The target is a YdhG-like domain-containing protein.

Target sequence: MPLRPAEGAPEKLIPVFQELKKLLVPFAAGLKVTDEPRHYALTGPSTPASRGKEVWFGGAVVAKRYVSFHLMPVYAFPDLLRNVSPALKQRMQGKSCFNFTRIDPELISELKRLVKSGYARFKKEGLISS

Starting binder sequence: MLEDFESFKKRLKRAWDSSKNSKELKKKLDPILKEISKYLGPDEVEKALSFRSNPSNLFFFLLDQIDTEIDDYQ

All structures and outcomes described here are model predictions rather than experimental findings.

## Candidate 1: position 53

Changing Ser53 to Val in the binder's third helix has a large positive predicted effect. Serine has no consistent target contact, and valine only grazes the target's Thr34 and His39. Elsewhere, binder Pro42 and Asp43 engage the target's Ala63–Lys64 loop, while some contacts with its Lys53, Val55 and Trp56 disappear. Valine may help by settling the helix into a better position. This candidate becomes the parent, the design on which further changes are made.

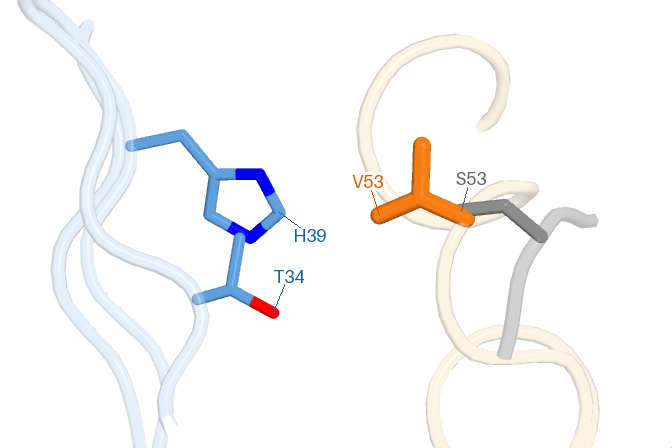
Binder Ser53 (gray) to Val (orange), with target Thr34 and His39 in blue. Throughout, dashed lines are the polar contacts of just the one model drawn; the discussion ignores those that don't recur across predictions.

## Candidate 2: position 44

With Glu44 to Leu, also in helix 3, predicted affinity is much lower. The glutamate hydrogen-bonds to the target's Tyr66 and Gln93, whereas leucine merely brushes Gln93. Binder Pro42 and Asp43 also lose their hold on the target loop, suggesting that this polar link positions its neighbors. The parent stays.

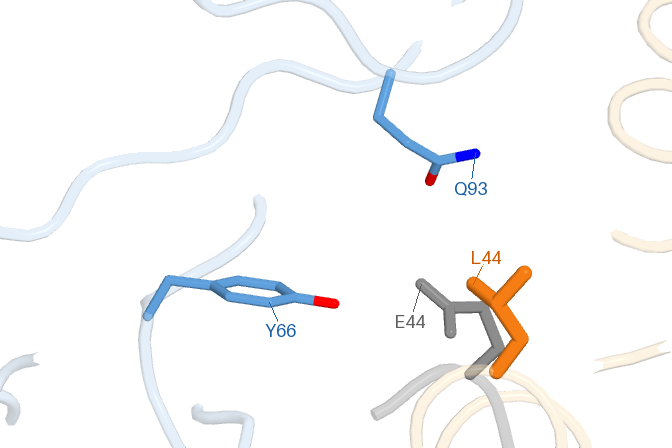
Binder Glu44 to Leu, with target Tyr66 and Gln93.

## Candidate 3: position 54

Asn54 to Leu, in the loop between binder helices 3 and 4, reduces predicted binding. A hydrogen bond to the target's Thr34 gives way to simple packing, and binder Asn57 loses its bond to target Thr43. These hydroxyl-bearing residues probably suit a polar partner better, and the change is dropped.

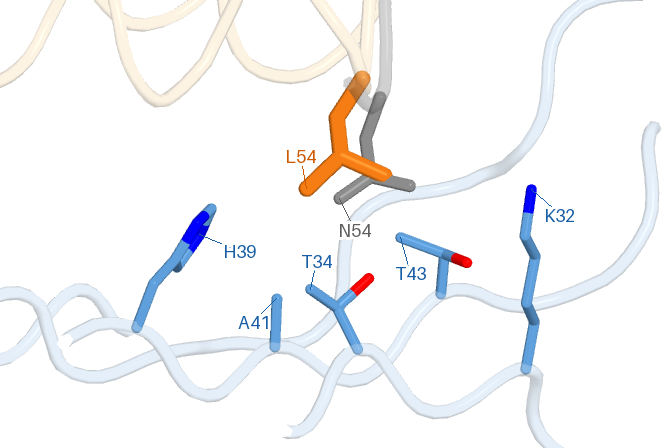
Binder Asn54 to Leu, with target residues including Thr34 and Thr43.

## Candidate 4: position 64

Asp64 to Val, in binder helix 4, improves predicted binding. Aspartate lies against the target's Tyr75, Gly94 and Lys95 and hydrogen-bonds to Lys95 and Ser96. Valine gives up those bonds and rests on target Met72 and Tyr75, while binder Phe60 regains target Val55. Nonpolar packing here may be worth more than bonds that require stripping water from a carboxylate. Val64 joins Val53 in the parent.

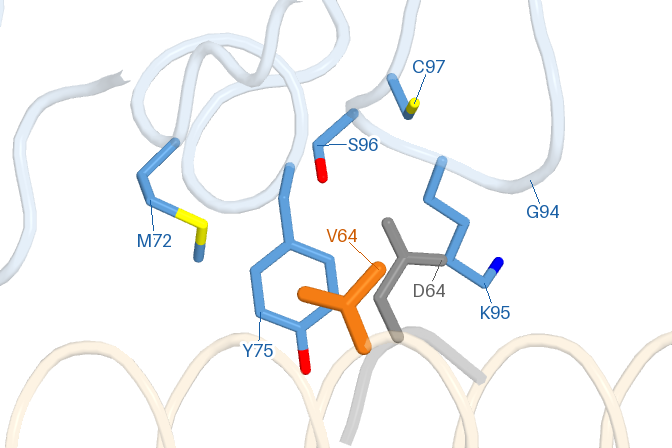
Binder Asp64 to Val, with target Met72, Tyr75 and Gly94 through Cys97.

## Candidate 5: position 53

The predicted effect of reverting Val53 to Ser is strongly negative. In the parent, valine has only glancing contact with the target's Thr34, Glu36 and His39, yet with serine no reliable binding arrangement emerges. Such light contacts do not explain the size of the loss, but it agrees with the first candidate. Valine stays.

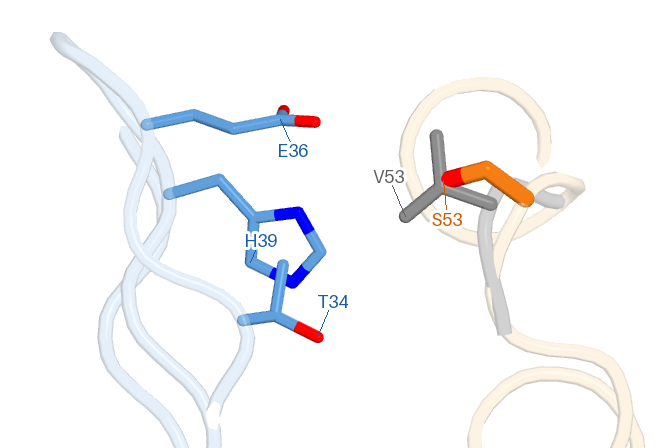
Binder Val53 to Ser, overlaid on the parent's pose, with target Thr34, Glu36 and His39.

## Candidate 6: position 22

For Ser22 to His, in binder helix 2, predicted affinity is lower. Serine scarcely reaches the target's Glu54, and histidine forms a hydrogen bond with it. The contacts leave the decline unexplained, and show that an added bond is no guarantee of a gain. Serine is retained.

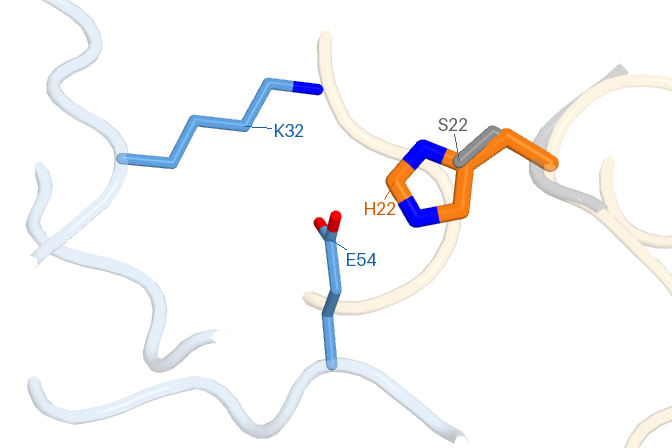
Binder Ser22 to His, with target Lys32 and Glu54.

## Candidate 7: position 60

Phe60 to Arg, in helix 4, greatly reduces predicted binding. The phenyl ring covers the target's Val55, Trp56 and Met72. Arginine keeps only Trp56, and binder Leu63 comes away from target Tyr75. A flexible, charged side chain appears poorly matched to this hydrophobic patch, so the parent keeps phenylalanine.

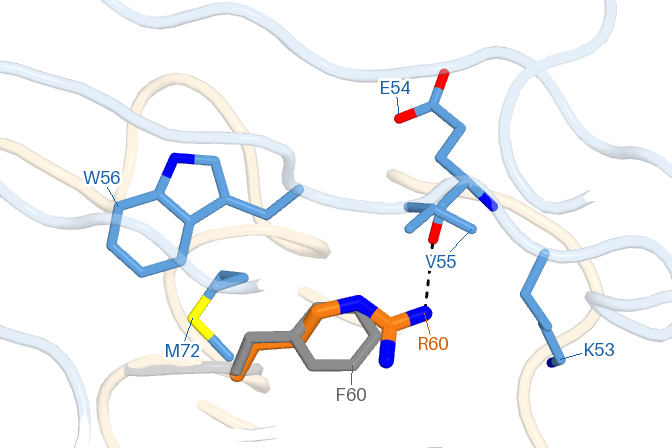
Binder Phe60 to Arg, with target residues including Val55, Trp56 and Met72.

## Candidate 8: position 43

Asp43 to Ser, in helix 3, has a large negative predicted effect. Aspartate sits against the target's Ala63 and Tyr66 and hydrogen-bonds to the backbone of its Lys64 and Arg65. Serine makes only faint contact with Tyr66, and binder Pro42, Glu46 and Lys47 lose their packing on the same loop. The carboxylate probably anchors this end of the helix, and it is kept.

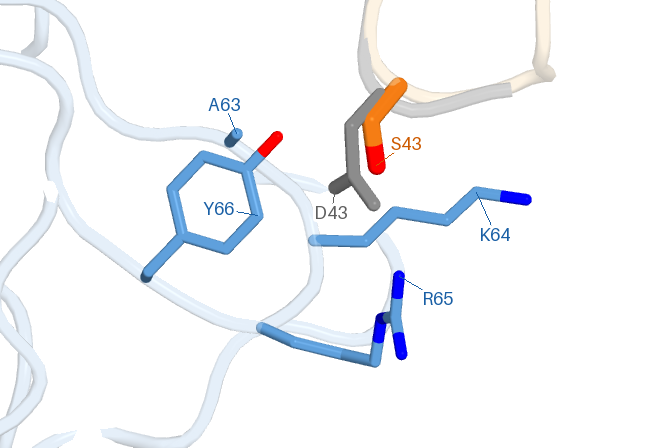
Binder Asp43 to Ser, with target Ala63 through Tyr66.

## Candidate 9: position 60

Predicted affinity is far lower with Phe60 to Val. The model finds no dependable pose to replace the one in which the ring spans target Val55, Trp56 and Met72. Taken with the arginine result, this suggests that the site needs a broad, flat surface as well as hydrophobic character. The change is set aside.

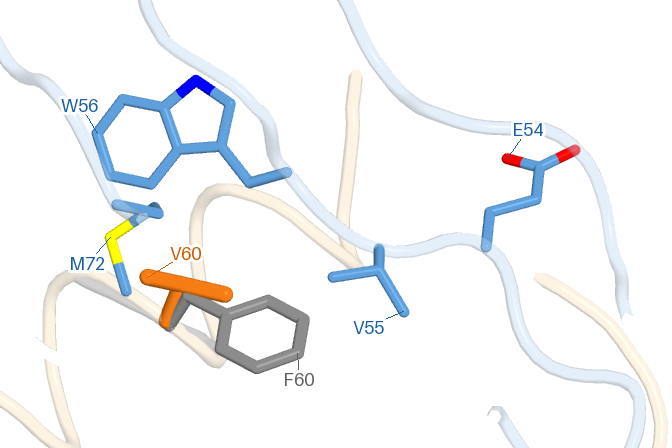
Binder Phe60 to Val, overlaid on the parent's pose, with target Glu54, Val55, Trp56 and Met72.

## Candidate 10: position 63

When Leu63 changes to Ile in helix 4, the predicted effect is negative. Leucine leans on the target's Tyr75, which isoleucine hardly meets. Isoleucine branches closer to the backbone, which likely puts less of its bulk within reach of the ring. Leucine remains.

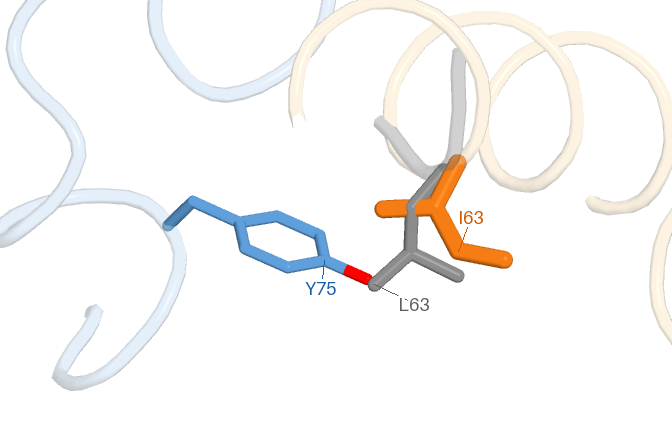
Binder Leu63 to Ile, with target Tyr75.

## Candidate 11: position 51

With Phe51 to Lys, in helix 3, predicted binding is sharply reduced. Phenylalanine nestles among the target's His39, Trp56, Val61 and His70, while the lysine version cannot be placed with confidence. Losing the ring and bringing a charge into this largely aromatic site are both plausible causes. The parent stands.

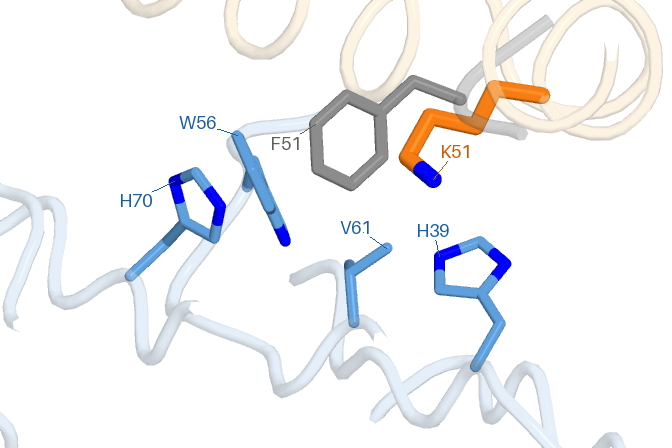
Binder Phe51 to Lys, with target His39, Trp56, Val61 and His70.

## Candidate 12: position 56

Ser56 to Leu, in helix 4, gives much lower predicted affinity. Serine lies against the target's Glu54 and hydrogen-bonds to its backbone; with leucine, the complex has no well-defined arrangement. Leucine lacks the hydroxyl and may be too bulky for so close an approach. Serine stays.

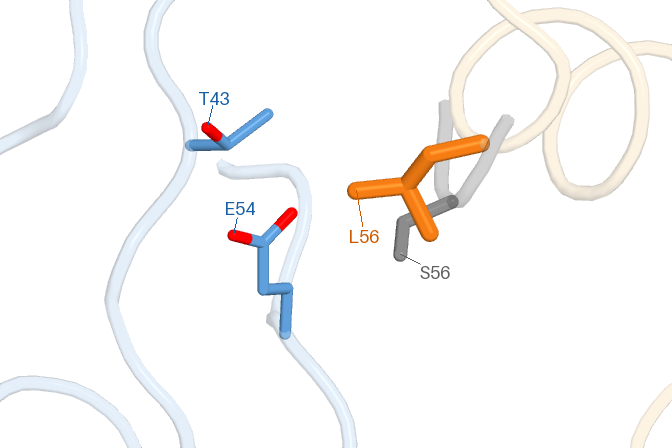
Binder Ser56 to Leu, with target Thr43 and Glu54.

## Candidate 13: position 54

For Asn54 to Arg, in the loop before helix 4, the predicted effect is positive. In the current parent, asparagine hydrogen-bonds to the target's Thr43. Arginine extends across target Lys32 and Thr43, hydrogen-bonds to Thr34 and forms a salt bridge with Glu54. These additions appear to outweigh the nearby positive charge of Lys32 and the loss of binder Ser56's packing on Glu54. Unlike leucine, arginine offers both reach and polar bonding. Arg54 is carried forward with Val53 and Val64.

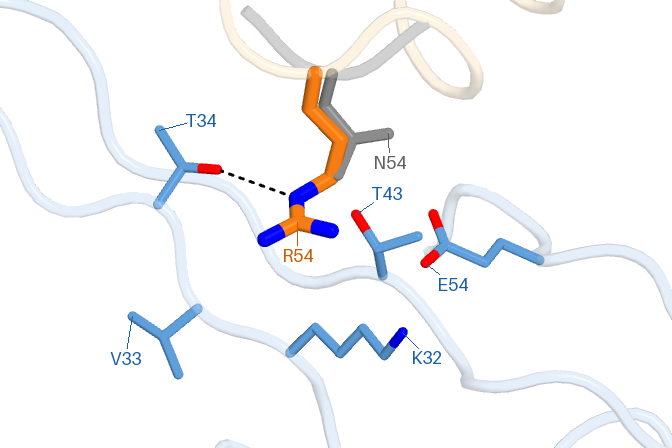
Binder Asn54 to Arg, with target residues including Lys32, Thr34, Thr43 and Glu54.

## Candidate 14: position 47

Lys47 to Gln, in helix 3, leaves predicted binding essentially unchanged. Both side chains lie along the target's Val61 and Ala63 and hydrogen-bond to its Ser68 and His70. Length and a polar tip seem to matter more here than charge. The parent keeps lysine.

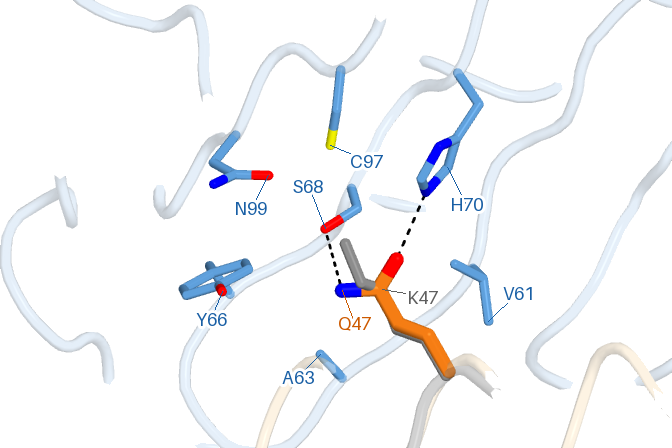
Binder Lys47 to Gln, with target residues including Val61, Ala63, Ser68 and His70.

## Candidate 15: position 42

The predicted effect of Pro42 to Glu, early in helix 3, is about neutral. Proline rests against the target's Lys64, while glutamate only skims it and forms no salt bridge despite the opposite charges. This contact looks dispensable, but with no clear gain, proline stays.

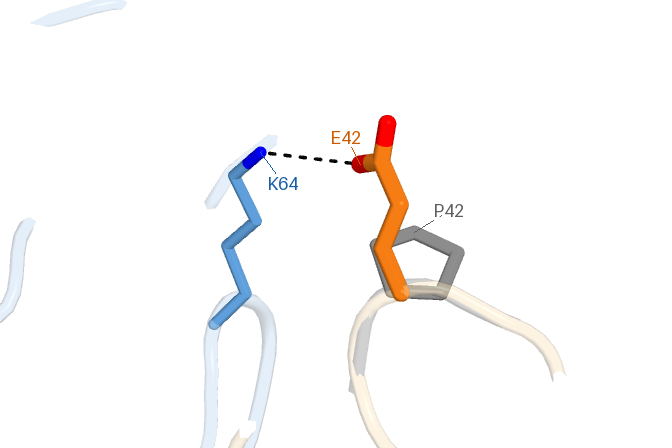
Binder Pro42 to Glu, with target Lys64.

## Candidate 16: position 43

Asp43 to Leu lowers predicted affinity. In this parent, aspartate contacts the target's Ala63 through Tyr66, with hydrogen bonds to the loop backbone and a salt bridge to Arg65. Leucine retains only packing on Tyr66, and binder Pro42, Glu44 and Glu46 also lose contacts with the loop. As with serine, the likely problem is the missing carboxylate. The change is not adopted.

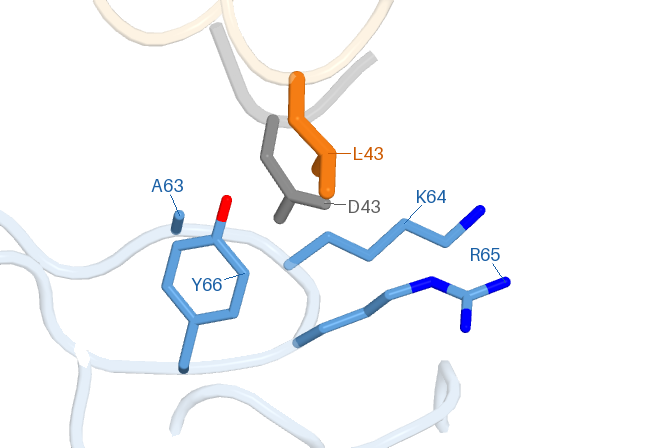
Binder Asp43 to Leu, with target Ala63 through Tyr66.

## Candidate 17: position 60

With Phe60 to Tyr, predicted affinity is about the same. Tyrosine preserves the packing on target Val55, Trp56 and Met72 and adds a hydrogen bond to the backbone of Glu54, while binder Arg54 loses its bond to target Thr34. Of the replacements tried here, only this aromatic one is tolerated, which points to the ring as the important feature. Phenylalanine is retained.

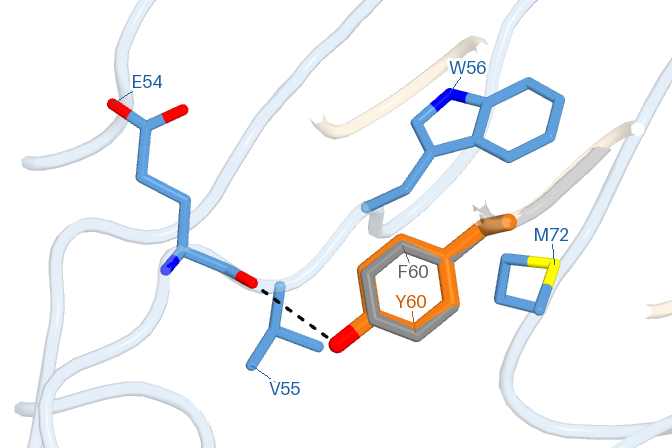
Binder Phe60 to Tyr, with target Glu54, Val55, Trp56 and Met72.

## Candidate 18: position 19

Ser19 to Leu, in the loop between binder helices 1 and 2, has a strongly negative predicted effect. Serine's backbone hydrogen-bonds to the target's Lys53, and the leucine version yields no trustworthy pose. Leucine has the same backbone groups, so the contact alone does not explain this; serine may help shape the binder's own loop. The parent is kept.

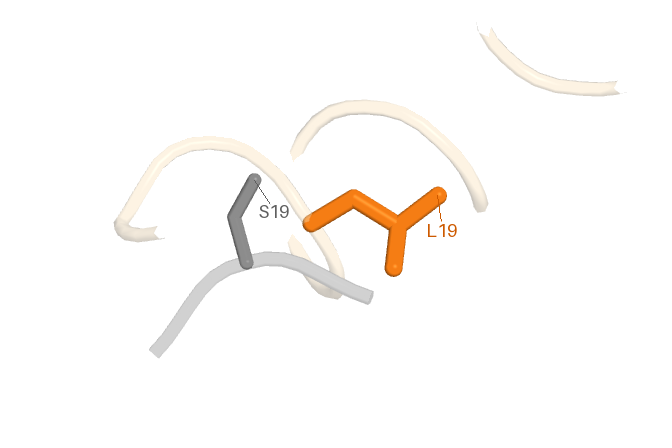
Binder Ser19 to Leu, overlaid on the parent's pose, with no target residue near enough to show.

## Candidate 19: position 51

Predicted binding is reduced by Phe51 to Trp. The larger ring keeps the contacts with target His39, Trp56, Val61 and His70 and also reaches Ala41, Gly59 and Ala60. However, binder Lys47 loses its hydrogen bond to target His70, and binder Arg54 loses its bond to target Thr34. The extra bulk may disturb these neighbors, and phenylalanine stays.

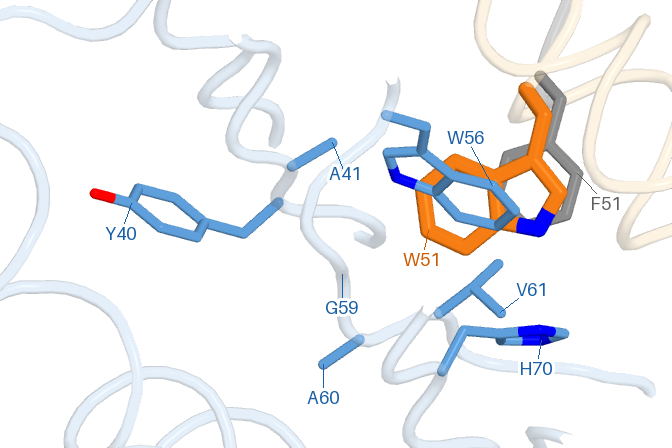
Binder Phe51 to Trp, with target residues including Ala41, Trp56, Val61 and His70.

## The resulting design

The best design overall is candidate 13, which combines Ser53 to Val, Asn54 to Arg and Asp64 to Val. Its predicted affinity is much higher than that of the starting binder, and its interface is modelled with confidence.

Final binder sequence: MLEDFESFKKRLKRAWDSSKNSKELKKKLDPILKEISKYLGPDEVEKALSFRVRPSNLFFFLLVQIDTEIDDYQ

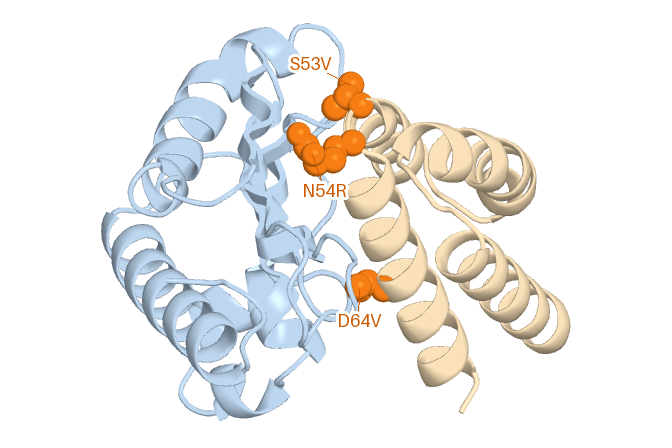
The final complex, with the target in pale blue, the binder in pale orange and the side chains that differ from the start as orange spheres.

## What the predictions favor

The predictions favor an aromatic core around the target's Trp56, supplied by binder helices 3 and 4. Binder position 51 prefers phenylalanine to lysine or tryptophan, and position 60 accepts phenylalanine or tyrosine. Beside them, binder Val64 suits the target's Met72 and Tyr75, and leucine does better than isoleucine at 63. Binder Val53 matters greatly despite its slight contacts.

Around that core, polar side chains are preferred. Binder Asp43 holds the backbone of the target's Lys64–Arg65 loop, binder Glu44 bonds to target Tyr66 and Gln93, and binder Arg54 reaches target Thr34 and Glu54. Binder position 47 takes lysine or glutamine, and 42 takes proline or glutamate. Serine is the better of the residues compared at binder positions 19, 22 and 56.

The changes to avoid are charged replacements for either core ring, a small side chain at binder position 60, and leucine at the polar positions 19, 43, 44, 54 and 56. Extra contacts alone are a poor guide, since both His22 and Trp51 add them to the binder while lowering predicted affinity.